# Fitting a nanobody to an IclR-type helix-turn-helix protein

The target is an HTH iclR-type domain-containing protein from Microbacteriaceae, possibly a single domain of it. Its site combines helices, bearing both nonpolar and acidic side chains, with neighbouring loops.

Target sequence: MTHESHFVDADSWVAAVDHVVGHPAARPILDETGMEPGTLLAVARVEAVRADAGGIALLSHEQLAECTGLPRATVLRARLALIELGLEHLATAPGAPGTIRRLLCLHCATA

Starting nanobody: QVQLVESGGALVQPGGSLRLSCAASGFTISSSFMRWYRQAPGKEREWVATIGRSASYTAYEDSVKGRFTISRDDARNTVYLQMNSLKPEDTAVYYCAKYFAASGYKPSASSWGQGTQVTVSS

Here is the predicted structure of the unmutated complex.
């Protein structure tokens, strides 16, 4: 990982998502993924509440879609947008080779 | 290792033009959003422009919109910033980046190159 993850709590992470999606620099990412800021934020709120204390996302795409009431394809695009915004990071788990974890973070590297 | 090398910065008169280049190595830019930032003396590093993986997805900071154009040449693994109608307030060190770093959200210091100095002097 080329920079550090700083998940503090769900509220702080959601506030960061809200701040970032409102910035003009995010617009190309939102456009490419077909995401509206409000939809992305709705997904982010559920994801943060359901993450563990260390910021590991615990819901599958399907579970997140059920919780938000959004189509699975929309949830997938929202999570892709979060990765491009540096707010999520996919990493392998220590001690469990082949297991990919989704980390909620403020300074994710794209390795 | 990921490396970004900015070049093309110069001293130029107001109204002049410059083209900045950002040569990337250690990754292929075709898979990445690419961005330009700038930092004026005594100020925080600020976002200037973004280009998506498709060149049709672009965005610009308001004060440069219509004057600056970000572009990419994926075959040369290089990003450009064409700067026209330059003003003294454009004076800054310019950096390219593969990471999102807007407002209070910034990647680590190891994500930045040395930058290239642009000076617009009346």
């Amino acid at each position: 990982m080329t920079h550090e993850s700083h998940f503090v709590d769900a509220d702080s992470w959601v506030a960061a998502v809200d701040h970032v999606v409102g910035h003009p620099a995010a617009r190309p990412i939102l456009d490419e993924t077909g995401m509206e800021p409000g939809t992305l934020l709705a997904v982010a709120r559920v994801e943060a509440v359901r993450a563990d204390a260390g910021g590991i996302a615990l819901l599958s795409h399907e579970q997140l879609a059920e919780c938000t009431g959004l189509p699975r394809a929309t949830v997938l695009r929202a999570r892709l947008a979060l990765i491009e915004l540096g707010l999520e990071h996919l990493a392998t788990a220590p001690g469990a080779p082949g297991t990919i974890r989704r980390l909620l973070c403020l300074h994710c590297a794209t390795a | 290792q990921v490396q970004l090398v900015e070049s093309g910065g110069a001293l130029v008169q107001p109204g002049g033009s410059l083209r900045l280049s950002c040569a990337a190595s250690g990754f292929t830019i075709s898979s990445s959003f690419m961005r330009w930032y700038r930092q004026a003396p005594g100020k925080e590093r600020e976002w200037v422009a973004t280009i998506g993986r498709s060149a049709s997805y672009t965005a610009y900071e308001d004060s440069v919109k219509g004057r600056f154009t970000i572009s990419r040449d994926d075959a040369r693994n290089t990003v450009y910033l064409q700067m026209n109608s330059l003003k003294p307030e454009d004076t800054a060190v310019y950096y390219c980046a593969k990471y999102f770093a807007a407002s209070g959200y910034k990647p680590s210091a190891s994500s930045w190159g040395q930058g290239t100095q642009v000076t617009v002097s009346s």

Both chains are numbered sequentially, without an antibody scheme. All structures and binding outcomes here are computational estimates, and none has been measured. Each mutant changes the baseline, the best binder so far, and replaces it only by improving on it.

## 1. R53K

Problem: Binder Arg53, in CDR2, forms salt bridges with target Glu32 and Glu84. Is R53K worse at binding than the baseline?

Solution: No, it is predicted to be equivalent. Lysine keeps the Glu84 bridge and a backbone hydrogen bond to Glu32, which apparently suffices.

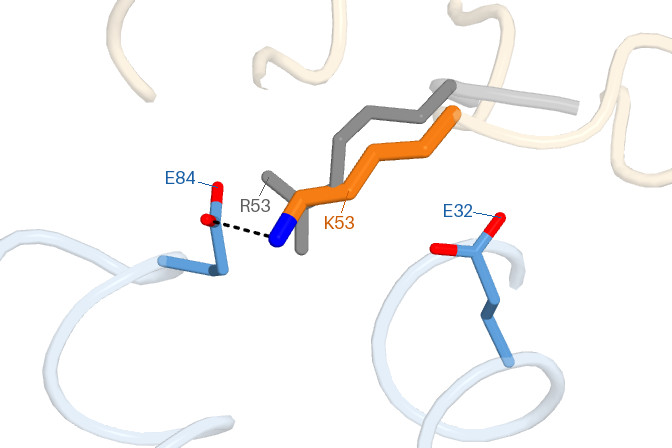
R53K, with the old side chain gray, the new one orange, and target Glu32 and Glu84 blue. Here and below, any dashes link polar atoms that lie close in one sampled model; the description keeps to bonds found in a majority of the models.

## 2. R53Y

Problem: R53Y puts an aromatic ring in place of that bridging arginine. Is it worth pursuing?

Solution: No, predicted binding is worse. No reliable pose emerges, but losing a positive charge beside two glutamates is a plausible cause.

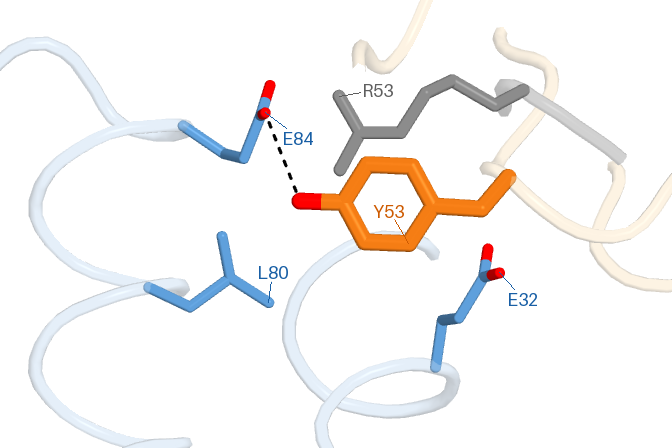
R53Y beside target Glu32, Leu80 and Glu84.

## 3. F100V

Problem: Binder Phe100, in CDR3, nestles against target Val20, Ala25, Ala26 and Leu85. Is F100V likely to gain or lose affinity?

Solution: Likely to lose it. The mutant's placement is uncertain, but valine may be too short to cover this nonpolar patch.

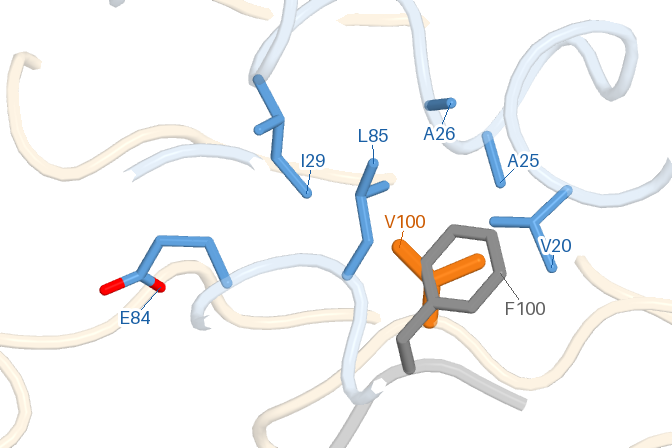
F100V among target Val20, Ala25, Ala26 and Leu85.

## 4. F33Y, F100L, S108L

Problem: Binder Phe33, in CDR1, lies against target Pro28, Ile29, Glu32 and Glu84. In CDR3, Phe100 covers the nonpolar patch and Ser108 grazes target Thr2. Do these changes leave binding better or worse?

Solution: Far worse, by prediction, with no dependable pose. Disturbing both phenylalanines probably matters, though the effects cannot be separated.

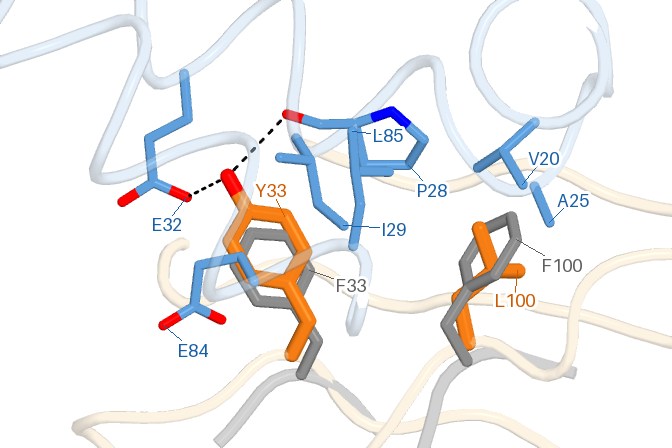
F33Y and F100L with target Val20, Pro28, Ile29 and Leu85.

## 5. K98Q, F100I, Y105V

Problem: Alongside Phe100 in CDR3, Lys98 brushes target Thr110, and Tyr105 rests on target Val20, Leu106 and His107. Is this mutant going to bind worse?

Solution: Yes, far worse in the computation. It cannot be placed reliably; replacing two rings with smaller, branched side chains may remove too much packing surface.

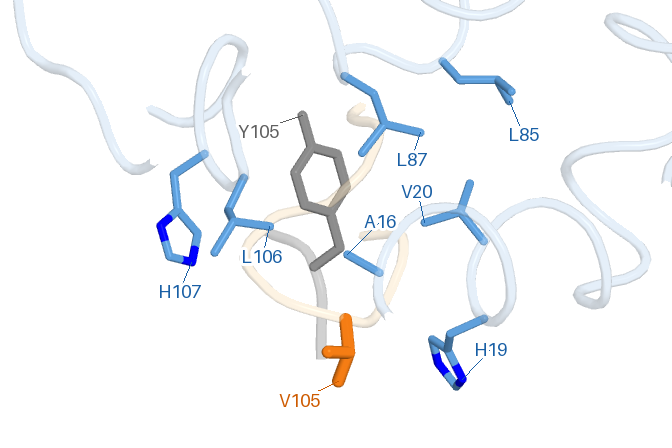
Y105V near target Val20, Leu106 and His107.

## 6. F33W, R53G, Y57G

Problem: Binder Phe33 and Arg53 both meet target Glu32 and Glu84, while CDR2's Tyr57 leans on target Pro28, Asp31 and Glu32. Is this mutant worse than the baseline?

Solution: Yes, expected binding is much worse, and the pose is unresolved. The glycines remove contacting side chains and may loosen CDR2, while tryptophan may crowd its neighbours.

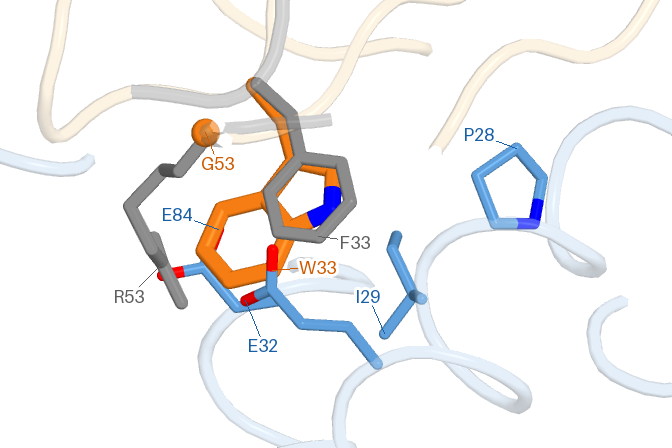
F33W and R53G, laid onto the baseline's pose, with target Pro28, Ile29, Glu32 and Glu84.

## 7. F33Y, T58L, A59H

Problem: Target Pro28 touches binder Phe33, CDR2's Ala59 and, faintly, its neighbour Thr58. Is this mutant worth pursuing?

Solution: No, modelled binding falls steeply. Without a trustworthy pose, we can only suspect that larger side chains crowd the proline.

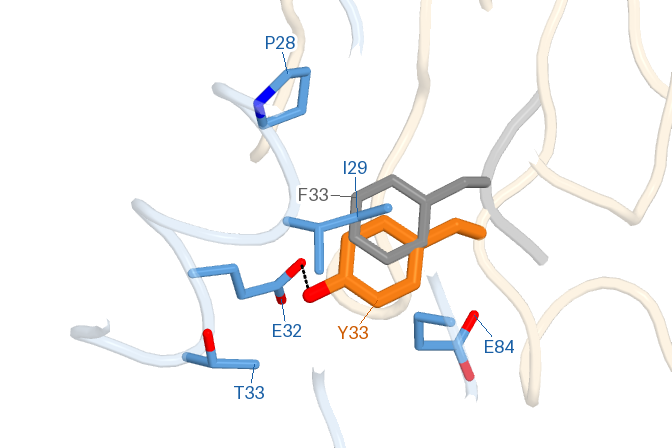
F33Y facing target Pro28, Ile29, Glu32 and Glu84.

## 8. R53N

Problem: Return to binder Arg53 and its salt bridges to the target's glutamates. Is R53N likely to gain or lose affinity?

Solution: Likely to lose it. The geometry is uncertain, but neutral asparagine and tyrosine both fall short where lysine holds, suggesting that positive charge matters.

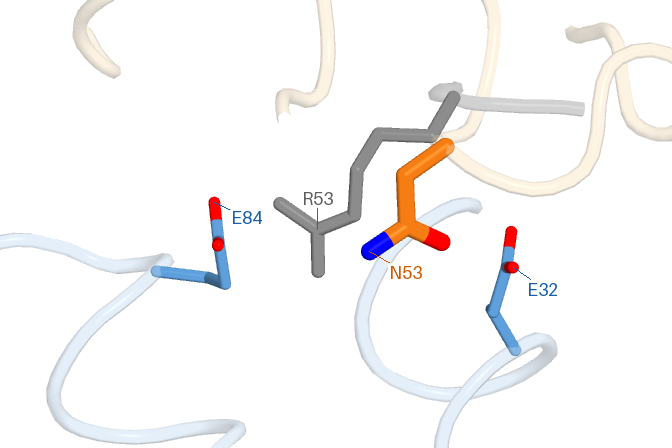
R53N beside target Glu32 and Glu84.

## 9. A102V

Problem: Binder Ala102, in CDR3, sits against target His23. Does A102V leave binding better or worse?

Solution: Better, by prediction, and it becomes the baseline. Valine meets the same histidine, and its extra carbons probably cover the ring more fully.

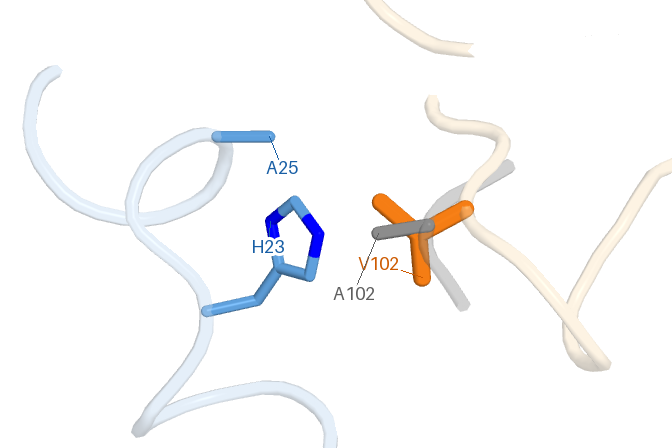
A102V near target His23 and Ala25.

## 10. Y57S, Y99D, K106W

Problem: Binder Tyr57 contacts target Pro28, Asp31 and Glu32. In CDR3, Tyr99 rests on target Thr110, and Lys106 makes a backbone hydrogen bond to target His107. Is this mutant going to bind worse?

Solution: No, it is expected to bind better, and all three changes enter the baseline. Ser57 still touches Glu32, and Trp106 keeps the backbone bond. Binder Asp99 and Lys98 now hydrogen-bond to Thr110, and binder Ser54 to Glu32. These polar links may explain the gain, but no single change can claim it.

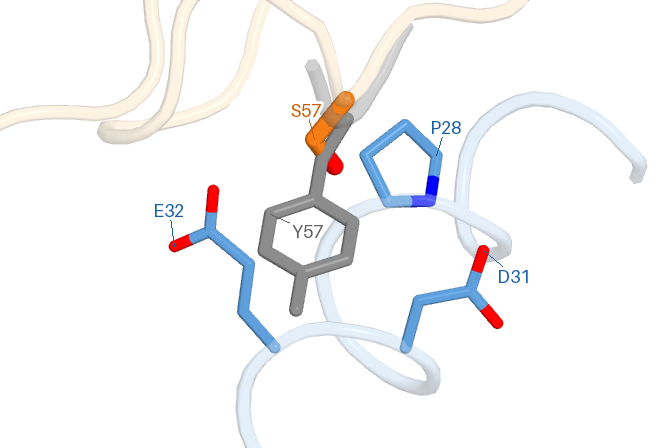
Y57S with target Pro28, Asp31 and Glu32.

## 11. F33H, T58W, K98N

Problem: Binder Phe33 spans target Pro28, Ile29 and both glutamates; binder Thr58 skims Pro28, and Lys98 bonds to target Thr110. Is this mutant worse than the baseline?

Solution: Yes, computed binding is worse. His33 retains only Ile29, Trp58 remains marginal, and Asn98 loses Thr110. Thinner packing and lost hydrogen bonds may both contribute.

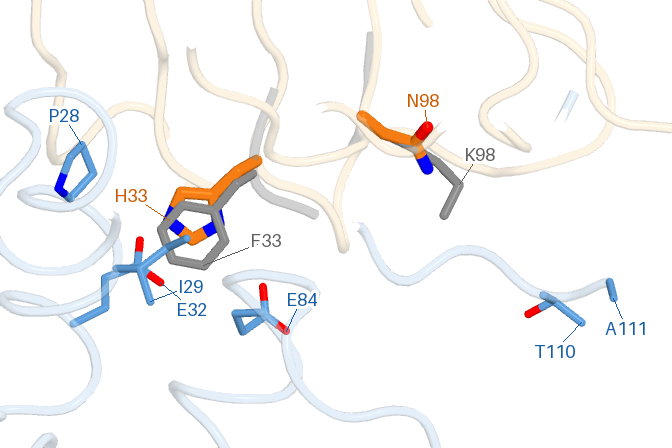
F33H and K98N with target Pro28, Ile29 and Thr110.

## 12. P107L

Problem: Binder Pro107, in CDR3, lies on target Ala109. Is P107L worth pursuing?

Solution: Not for binding, which is predicted to stay about level. Leucine loses that contact and some bonds to target Thr110 disappear, but extra packing by binder Phe100 and Trp106 may compensate.

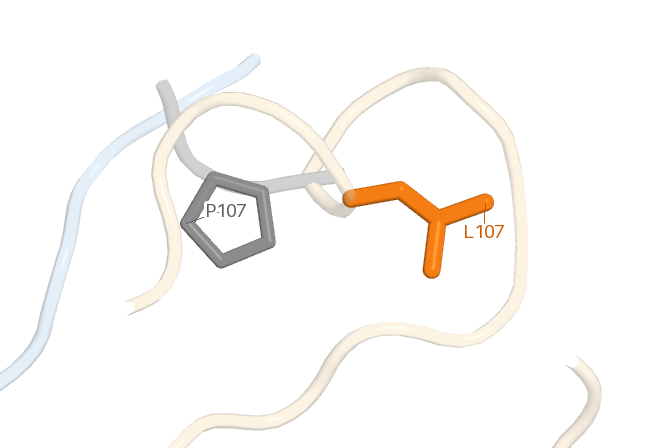
P107L, with the old binder laid onto the new pose.

## 13. F33Y, V102A, P107L

Problem: Binder Phe33 sits by target Pro28, Ile29 and the glutamates, Val102 on target His23, and Pro107 on target Ala109. Is this mutant likely to gain or lose affinity?

Solution: Likely to lose it. Tyr33 keeps its packing and adds a hydrogen bond to target Glu32, but Ala102 and Leu107 make no lasting contact. Since P107L alone is neutral, suspicion falls on losing the helpful valine, and possibly on the tyrosine.

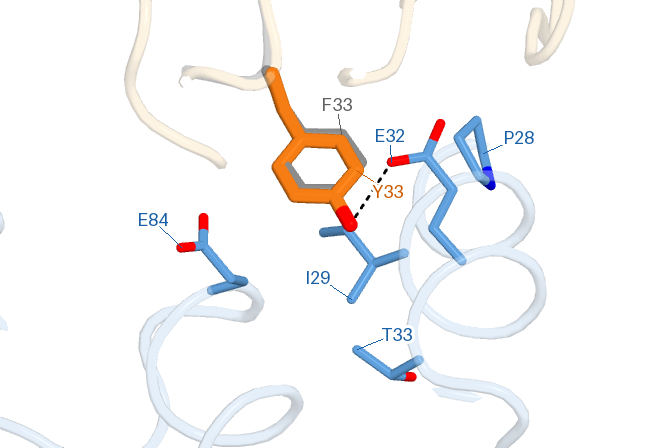
F33Y among target Pro28, Ile29, Glu32 and Glu84.

## 14. F100L, V102A, S110G

Problem: In CDR3, Phe100 covers the nonpolar patch, Val102 meets target His23, and Ser110 has no regular target partner. Do these changes leave binding better or worse?

Solution: Much worse, as modelled. Of the patch, Leu100 reaches only target Leu85, and Ala102 lets go of His23. The loop probably loses much of its hydrophobic grip.

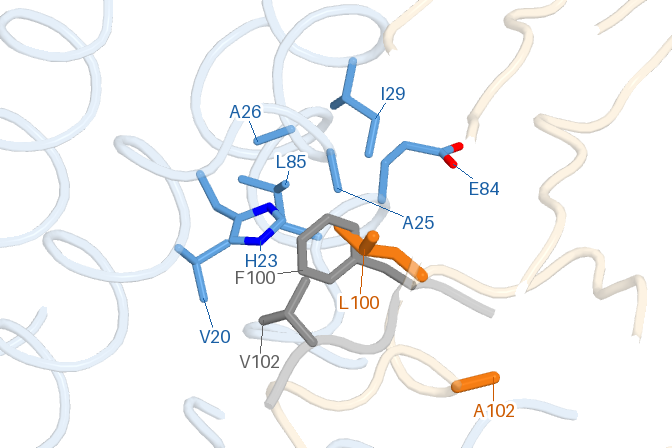
F100L and V102A with target Val20, His23, Ala25 and Leu85.

## 15. T50S, S54K, W106Y

Problem: In CDR2, Thr50 touches target Pro28 and Ser54 makes a backbone bond to target Glu32; binder Trp106 makes another to target His107. Is this mutant going to bind worse?

Solution: No, predicted binding is about equal. Lys54 keeps its backbone bond, while Ser50 and Tyr106 make only glancing contact. Binder Arg53 also loses its Glu32 bridge, so the contacts do not readily explain the tie.

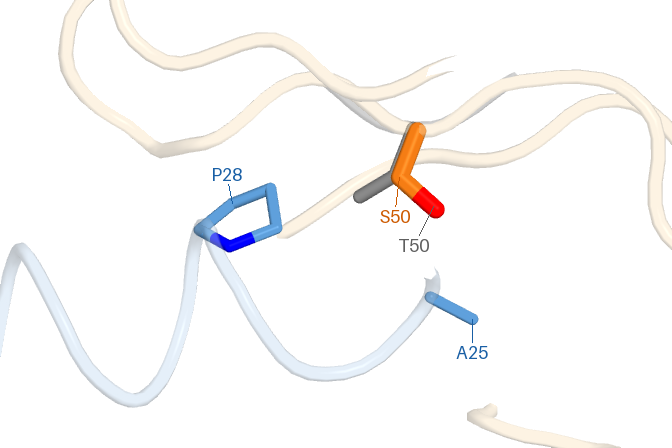
T50S near target Ala25 and Pro28.

## 16. R35K, S57D, S103V

Problem: CDR1's Arg35 grazes target Ile29 and Glu84, CDR2's Ser57 touches target Glu32, and CDR3's Ser103 brushes target His19. Is this mutant worse than the baseline?

Solution: Yes, expected binding is worse. Val103 gains a backbone bond to His19, but the pose shifts, Lys35 and Asp57 disengage, and CDR2 loses its backbone bonds to Glu32. Aspartate may be repelled by that glutamate.

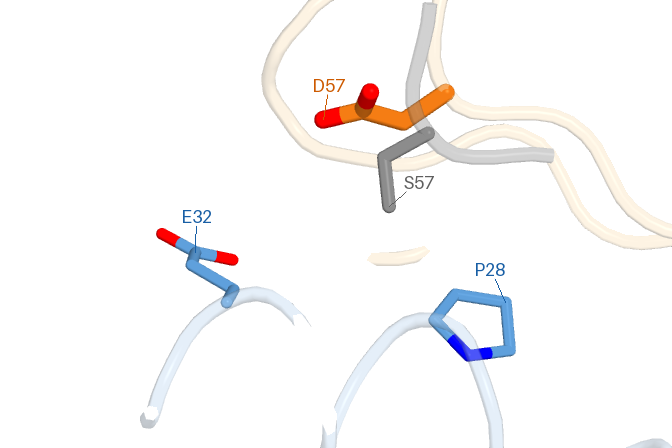
S57D beside target Pro28 and Glu32.

## 17. F33R, R35G, S103G

Problem: Binder Phe33 adjoins target Pro28, Ile29 and both glutamates, while binder Arg35 and Ser103 touch the target only lightly. Is this mutant worth pursuing?

Solution: No, computed binding is far worse. Arg33 bridges both glutamates but leaves Pro28, and CDR2 loses contacts with target Glu32. New salt bridges apparently cannot offset the missing ring, the flexible glycines, or both.

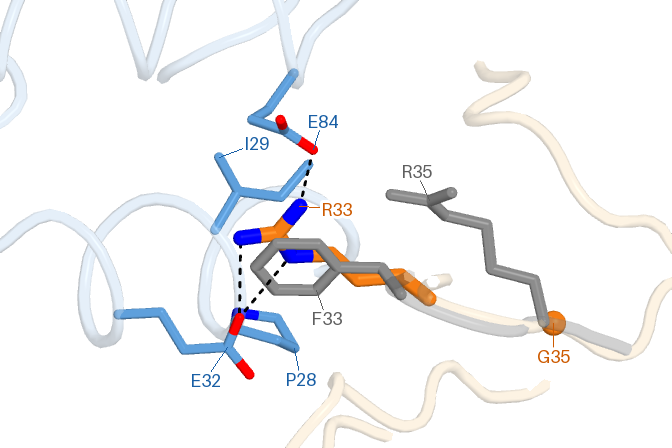
F33R and R35G with target Pro28, Ile29, Glu32 and Glu84.

## 18. F33Y, D99Y, W106P

Problem: Binder Phe33 borders target Glu32, Asp99 hydrogen-bonds to target Thr110, and Trp106 has its backbone bond to target His107. Is this mutant likely to gain or lose affinity?

Solution: Likely to lose it. Tyr33 bonds to Glu32 and Pro106 keeps the backbone link, but binder Tyr99 and Lys98 make no bonds to Thr110, and binder Tyr105 leaves target Val20. A less settled CDR3 may be responsible.

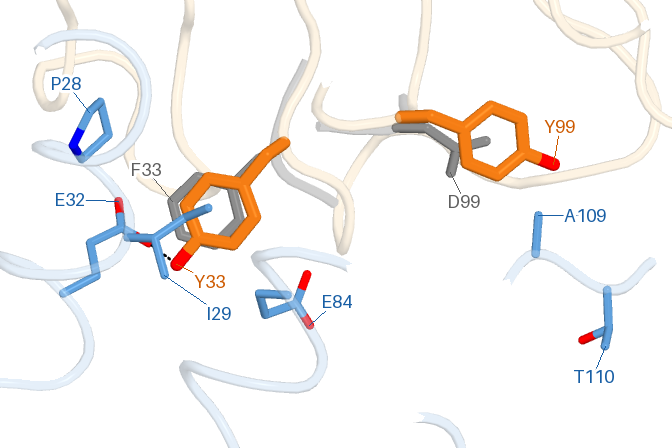
F33Y and D99Y with target Pro28, Glu32, Ala109 and Thr110.

## 19. R35Y, R53K, S56R

Problem: Binder Arg35 skims target Ile29 and Glu84, binder Arg53 bridges both glutamates, and CDR2's Ser56 makes no consistent contact. Do these changes leave binding better or worse?

Solution: Better, by prediction, and all three are carried forward. Tyr35 touches only lightly, Lys53 keeps the Glu84 bridge, and Arg56 stays unengaged. Binder Thr50 gains a hydrogen bond to the backbone of target Ala25, and binder Tyr105 reaches target Leu106, though CDR3 loses some hydrogen bonds. R53K alone was neutral earlier, so the other changes probably contribute, perhaps indirectly.

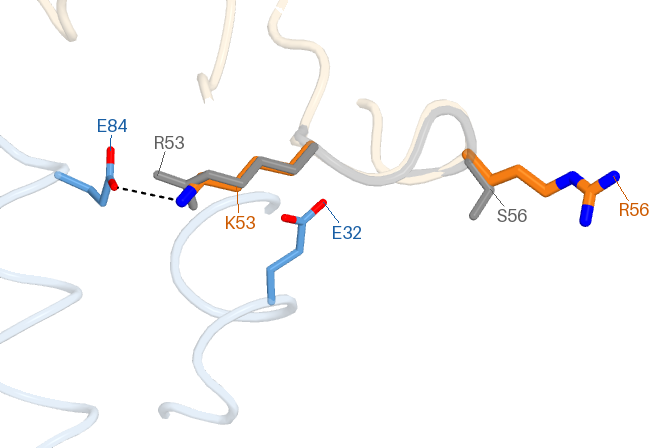
R53K and S56R with target Glu32 and Glu84.

## What this target wants

The best design is mutant 19, predicted to bind far better than the start. It carries R35Y, R53K, S56R, Y57S, Y99D, A102V and K106W.

Final nanobody: QVQLVESGGALVQPGGSLRLSCAASGFTISSSFMYWYRQAPGKEREWVATIGKSARSTAYEDSVKGRFTISRDDARNTVYLQMNSLKPEDTAVYYCAKDFAVSGYWPSASSWGQGTQVTVSS

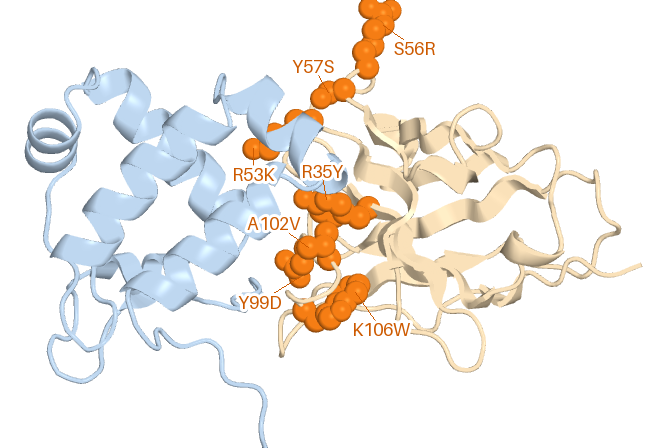
The final complex, with the target pale blue, the binder pale orange and the changed side chains as orange spheres.

The predictions favor a nonpolar core: binder Phe33 against target Pro28 and Ile29, Phe100 over target Val20, Ala25, Ala26 and Leu85, and Val102 on target His23. Framework Trp47, never varied, adds packing on target His23, Pro24 and Ala25, as does binder Tyr105 on target Leu106 and His107.

Around that core, they favor lysine or arginine at binder position 53, facing target Glu84, and hydrogen bonds from CDR2 to target Glu32 and from CDR3 to target Thr110. Binder Ser57 and Asp99 suit this pattern, although their benefit appears only in combination.

They disfavor a neutral residue at binder position 53, a smaller aliphatic one at 100 and, more tentatively, an acid at 57. Every mutant replacing Phe33 also fares worse, always alongside other changes, so keeping that ring is the safer choice even when a substitute offers a new hydrogen bond or salt bridge.